# Reshaping a nanobody against phospholipase A2 inhibitor gamma subunit A

The starting design is a 119-residue nanobody that rests its three CDR loops and part of its framework against strands and loops of the target, phospholipase A2 inhibitor gamma subunit A. All structures and outcomes here come from computational prediction and scoring of the interface, not from measurement.

Target sequence: RSCEICHNFGADCESRAEECDSPEDQCGTVLLEVSQAPISFRTIHKNCFSSSLCKLERFDINIGHDSFMRGRIHCCDEEKCEGLQFPGLPLSLPNGYYCPGILGLFTVDSSEHEAICRGTETKCINIAGFRKERYPADIAYNIKGCVSSCPELSLSNRTHEEHRNDLIKVECTDASKIIPSE

Starting design: QLQLQESGPGLVKPSETLSLTCTVSGGSVSEDGYLWGWIRQPPGKGLEWIGHINYNGETLYEPSLENRVTISVDTSKNQFSLKLSSVTAADTAVYYCARHDLRFFTLHRGQGTLVTVSS

In silico complex, binder last:
Amino acid sequence: RSCEICHNFGADCESRAEECDSPEDQCGTVLLEVSQAPISFRTIHKNCFSSSLCKLERFDINIGHDSFMRGRIHCCDEEKCEGLQFPGLPLSLPNGYYCPGILGLFTVDSSEHEAICRGTETKCINIAGFRKERYPADIAYNIKGCVSSCPELSLSNRTHEEHRNDLIKVECTDASKIIPSE
Amino acid sequence: QLQLQESGPGLVKPSETLSLTCTVSGGSVSEDGYLWGWIRQPPGKGLEWIGHINYNGETLYEPSLENRVTISVDTSKNQFSLKLSSVTAADTAVYYCARHDLRFFTLHRGQGTLVTVSS
């Protein structure tokens, strides 16, 4: 019921123990890596997580233009959930498919580019989100790219009259084949 | 605690260069893990991303603006800047400077400054 809570850049963070809101939550660690070439960073998050997030275990989004977003999730029945690390980046080759690519972190980006899919990536993901912060700004983001499998993160529409509104849409479809020109 | 303040002329003639500076206090443009960016809001429209720069001077710009935009950082003054060349009336907007915290996906922006492009 009590889990470490913290987050930071890099691979470690100073934590404190806090009681989870739900008795069904597990303690867990999420490692996130975002590369928006030439800029990249990693973050670590320790918290109470729902079973659906714990079941995801990982995601890997190829955004194209040497950009990507990937996550690793490890949950356990102990207050501390250690041992999580990213595997090395695979040396995957282009596989003949493509998807729209966007990593829009300041606003929903209307400029799509072609993300060349690699290895087992045969699906396109589209994540669109709007999150209102009290101050200084609203946050809107749009993430598109190639994935190997569609996550089971169910679509969730949440609205609140007097509070921040979180609207997150996740769409996942088959990738398009690159048609060789003659 | 973090404060971002835009400064620059509020009126720019067509075909000239719009030039704005963002002064940062309560933080440092030299810190890793942040993107320092410019966004704008034309009258009656939504927010539009212009571009951003990191502490190493690496930039990314909105493709439709890429040939007219330069964003730079001056670490000695703790400032970053926007130059947008060859402006037209379509570039009239409230311009905001902003810091994006890549760890939390949060944005802190300034109060904004109206720039009008008019003869």

Numbering runs sequentially along each chain, not by an antibody scheme. The target's Phe106 sits among the binder's Leu35, Ile39, Trp49, His52, Ala98, His100 and Leu107. CDR2 lies along target Gln36, Pro38 and Ile39, while CDR3 reaches target His7, Asn8 and Phe9. Each trial makes one substitution in the baseline, the best design so far.

## Trial 1: H100R

The binder's His100, in CDR3, touches target Leu105 and Phe106 and hydrogen-bonds to the Leu105 backbone. With arginine here, the design is predicted to bind better and becomes the baseline. Arg100 keeps that bond and the Phe106 contact, and also packs against target Ala140 and bonds to its backbone. A longer side chain with several hydrogen-bond donors probably helps by bridging two stretches of the target.

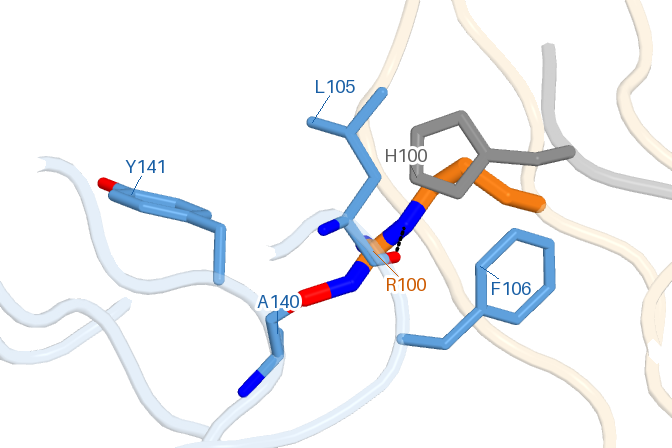
H100R, with the old side chain in gray, the new one in orange, and target Leu105, Phe106, Ala140 and Tyr141 in blue. Here and below, any dashes link polar atoms that lie close in one sampled model; only those that persist from model to model count as bonds in the text.

## Trial 2: R100G

Glycine replaces the binder's Arg100, which links the backbones of target Leu105 and Ala140. The result is far inferior by the score, so arginine stays. No reliable pose emerges, plausibly because glycine removes the bridge and loosens CDR3.

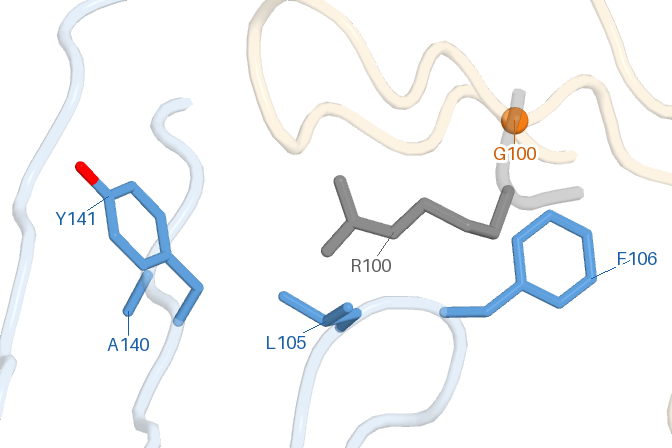
R100G beside target Leu105, Phe106, Ala140 and Tyr141.

## Trial 3: H52A

In CDR2, His52 rests against target Phe106. Changing it to alanine leaves predicted binding about the same, and the baseline stands. Ala52 still reaches Phe106, while a few contacts elsewhere come and go. The imidazole ring appears dispensable in this pose.

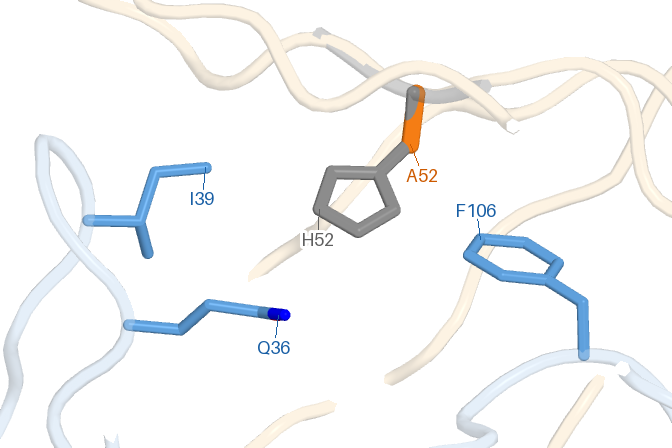
H52A with target Gln36, Ile39 and Phe106.

## Trial 4: G37F

Gly37, in CDR1, only grazes target Phe106. Phenylalanine in its place is predicted to bind far worse and is dropped. The complex cannot be modelled with confidence, but a large ring may crowd the space that Phe106 occupies.

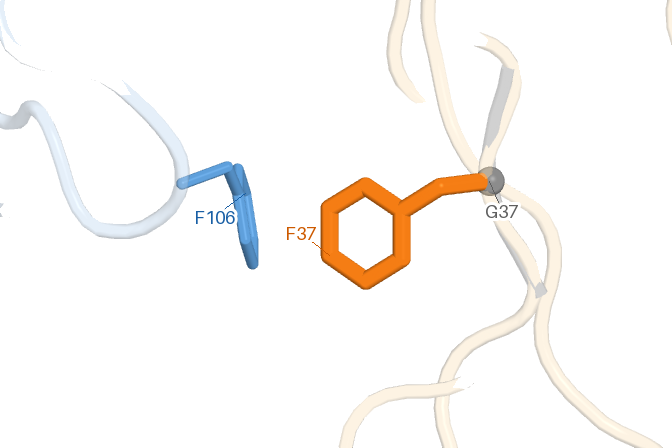
G37F near target Phe106, with the old binder laid onto the new pose.

## Trial 5: F105L

In the current baseline, CDR3's Phe105 lies against target Tyr141. Leucine comes out roughly level by the score and is not carried forward. It keeps the Tyr141 contact, and the framework gains some packing, but binder Arg100 loses its bond to target Ala140. A smaller hydrophobic side chain seems adequate in this arrangement.

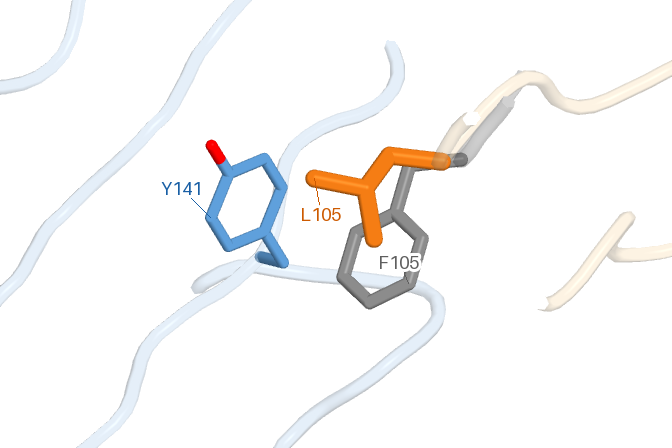
F105L next to target Tyr141.

## Trial 6: G37Y

This substitution puts tyrosine at the binder's Gly37, on the fringe of target Phe106. By the score it is far inferior, and glycine remains. As with phenylalanine, there is no trustworthy pose, which suggests that aromatic bulk is the problem, with or without a hydroxyl.

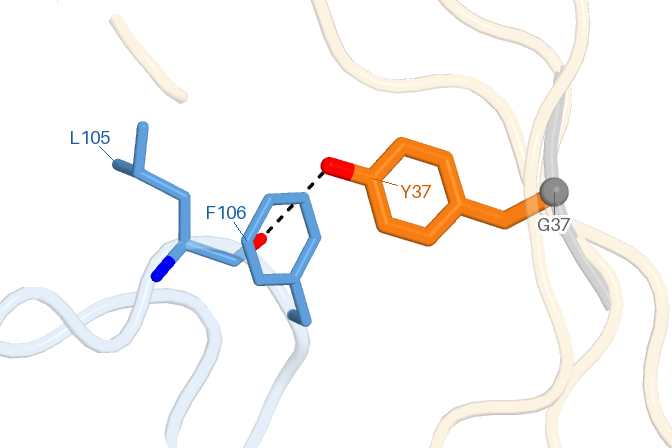
G37Y near target Leu105 and Phe106, with the old binder overlaid on the new pose.

## Trial 7: T106S

The binder's Thr106, in CDR3, has no consistent target contact in the baseline. Serine, one methyl group smaller, is predicted to bind slightly better and is kept. Ser106 just brushes target Arg131, too faint a contact to explain the gain.

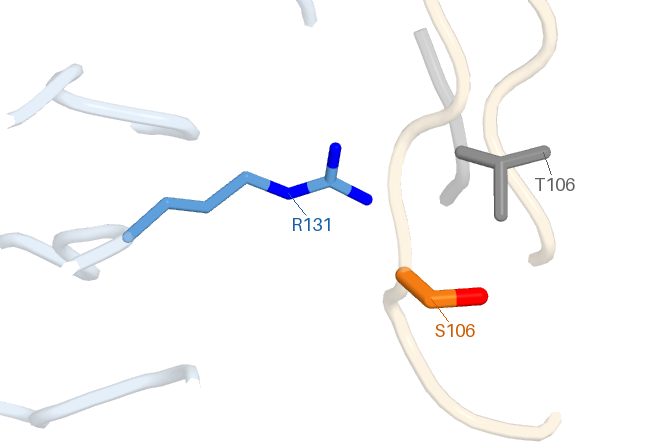
T106S beside target Arg131.

## Trial 8: A98Y

Ala98, at the base of CDR3, touches target Phe106 and here becomes tyrosine. The variant is predicted to bind far worse and is set aside. Its placement on the target is uncertain. As at binder position 37, a large ring probably takes up room that Phe106 needs.

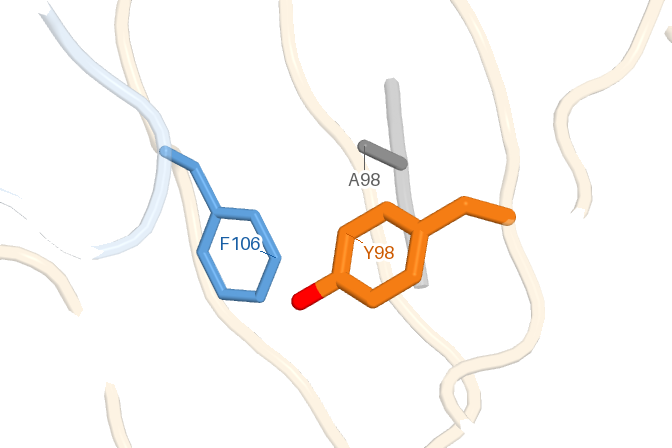
A98Y with target Phe106.

## Trial 9: F104H

Histidine replaces CDR3's Phe104, which has no lasting hold on the target in the baseline. The score is essentially unchanged, so phenylalanine stays. In a shifted pose, His104 meets target His7, and binder Gln3 and the Leu47 backbone gain hydrogen bonds to target Tyr135 and Thr107, respectively. Extra contacts need not add up to a predicted benefit.

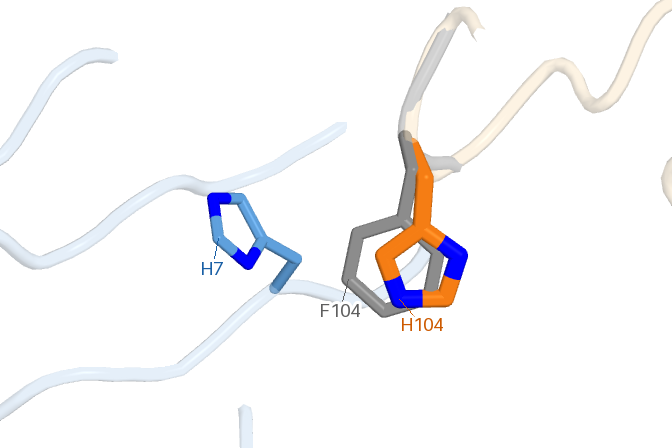
F104H near target His7, with the old binder superimposed on the new pose.

## Trial 10: E58Y

Glu58, in CDR2, makes glancing contact with target Ile39. Tyrosine here is inferior by the score and is not adopted. Its ring packs against target Pro38 and Ile39, but the pose moves and, despite new hydrogen bonds elsewhere, binder Leu102 loses target Phe9. The rearrangement may cost more than the local packing returns.

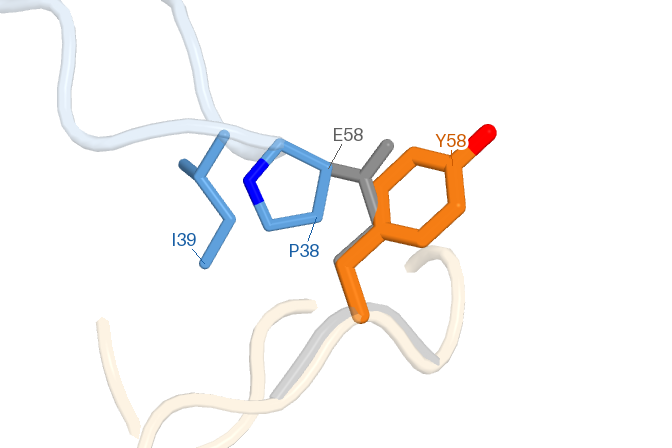
E58Y with target Pro38 and Ile39, the old binder laid onto the new pose.

## Trial 11: L107Y

CDR3's Leu107 packs against target Phe106 and Ala140, and its backbone hydrogen-bonds to target Arg131. The tyrosine variant is predicted to bind worse, leaving the baseline as it is. The binder shifts, and Tyr107 trades those contacts for one with target Asp138. The new arrangement apparently fails to repay that loss.

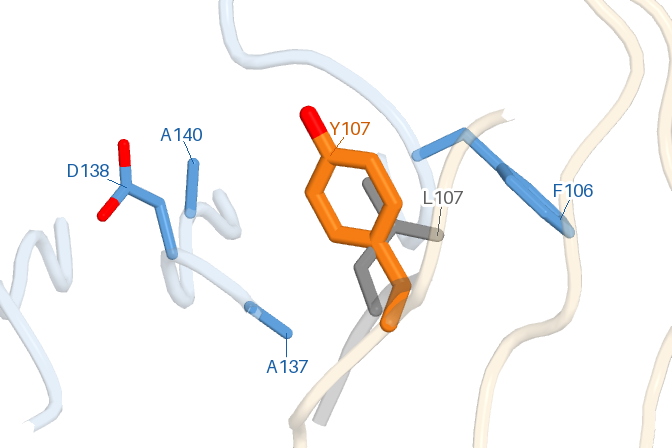
L107Y among target Phe106, Ala137, Asp138 and Ala140, with the old binder overlaid on the new pose.

## Trial 12: L60I

Leu60, in CDR2, sits against target Gln36. Its isomer isoleucine proves superior by the score and enters the baseline. Ile60 holds Gln36 and adds target Ile39, while binder Asn54 and Glu58 pick up target Ile39 and Pro38, respectively. Branching closer to the backbone seems to settle CDR2 more snugly on this largely nonpolar patch.

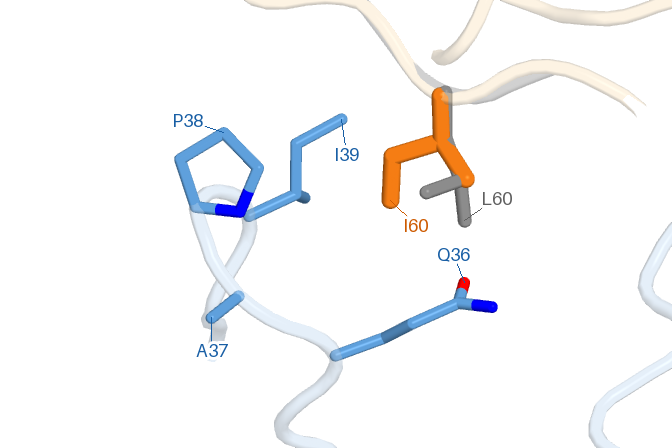
L60I with target Gln36, Ala37, Pro38 and Ile39, the old binder superimposed on the new pose.

## Trial 13: L107E

Glutamate replaces the binder's Leu107, which now touches target Phe106 and Ile139. This design is predicted to bind better and becomes the baseline.

Glu107 itself only skims target Pro136, but the pose changes. Binder Leu35, Trp49 and His52 release target Phe106, and framework residues Ile39, Leu47 and Trp49 gather around target Val108. A charged side chain may disfavor the old hydrophobic seat and encourage this alternative. Since tyrosine also gives up leucine's contacts yet fares worse, the benefit likely lies in the new framework packing.

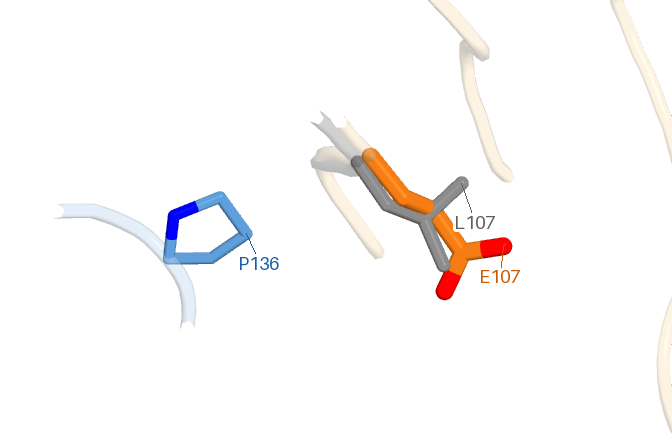
L107E near target Pro136, with the old binder laid onto the new pose.

## Trial 14: F105A

The binder's Phe105 now nestles among target Leu32, Phe41, Leu105, Phe106 and Arg131. Trimming it to alanine gives a design far inferior by the score, so the ring stays. No dependable pose is found. A methyl group probably cannot fill this mostly hydrophobic site. Leucine, tolerated in the earlier pose, retains much more bulk.

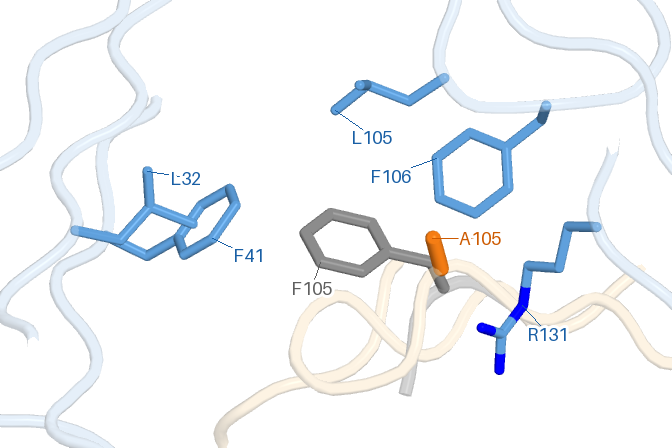
F105A among target Leu32, Phe41, Leu105, Phe106 and Arg131.

## Trial 15: F104T

Threonine takes the place of binder Phe104, now in light contact with target His7, Arg131 and Glu133. The variant is predicted to bind far worse and is discarded. Thr104 touches target His7 and hydrogen-bonds to target Glu162, but binder Ile39 and Trp49 leave target Val108 and return to Phe106. Because histidine is neutral in an earlier baseline, a ring here may help shape CDR3, although the local contacts do not explain so large a drop.

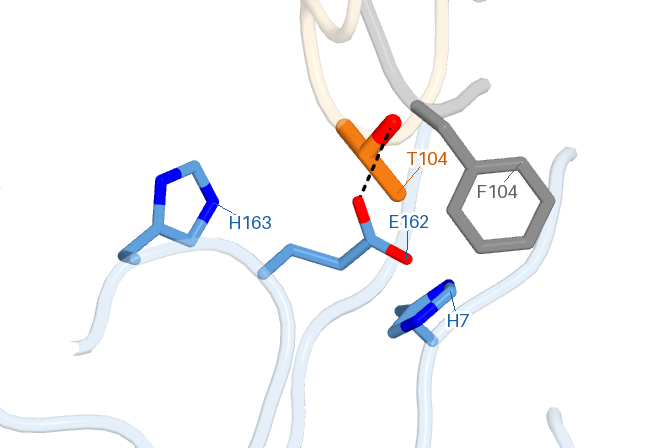
F104T with target His7, Glu162 and His163.

## The resulting design: H100R + T106S + L60I + L107E

The best design is the baseline from trial 13. It is predicted to bind far better than the start, with moderate confidence in the modelled interface.

Final design: QLQLQESGPGLVKPSETLSLTCTVSGGSVSEDGYLWGWIRQPPGKGLEWIGHINYNGETIYEPSLENRVTISVDTSKNQFSLKLSSVTAADTAVYYCARRDLRFFSEHRGQGTLVTVSS

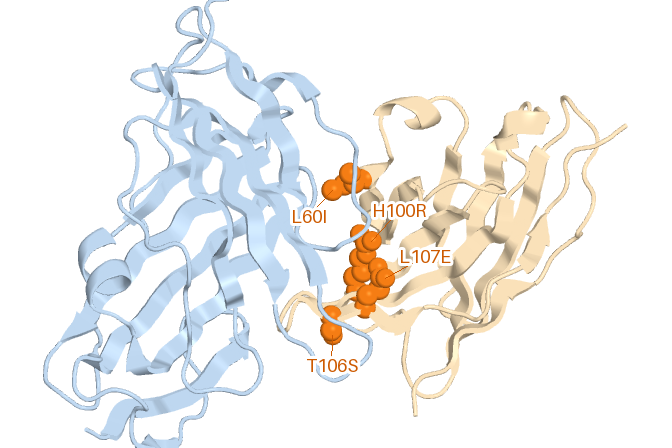
The whole final complex, with the target in pale blue, the binder in pale orange and the side chains of H100R + T106S + L60I + L107E as orange spheres.

## What this target wants from a binder

The predictions favor a CDR3 that combines polar reach with hydrophobic bulk. Arginine suits binder position 100, where it ends up packing against target Phe106, bonding to the Val108 backbone and forming a salt bridge with Asp109. Position 105 calls for a large hydrophobic side chain, which joins binder Leu102 against target Phe41 and Phe106. Binder Arg103, never varied, adds hydrogen bonds to target His7 and Asn8.

Outside CDR3, the models favor isoleucine at binder position 60, facing target Gln36 and Ile39, and a hydrophobic framework face around target Val108. Glutamate at binder position 107 seems to help indirectly, through the pose, and serine at 106 offers a slight edge.

The predictions argue against aromatic rings at binder positions 37 and 98, where small residues appear to leave room for the target, and against tyrosine at 58 or 107. They also disfavor cutting Arg100 to glycine, Phe105 to alanine or Phe104 to threonine, even though Phe104 makes little direct contact.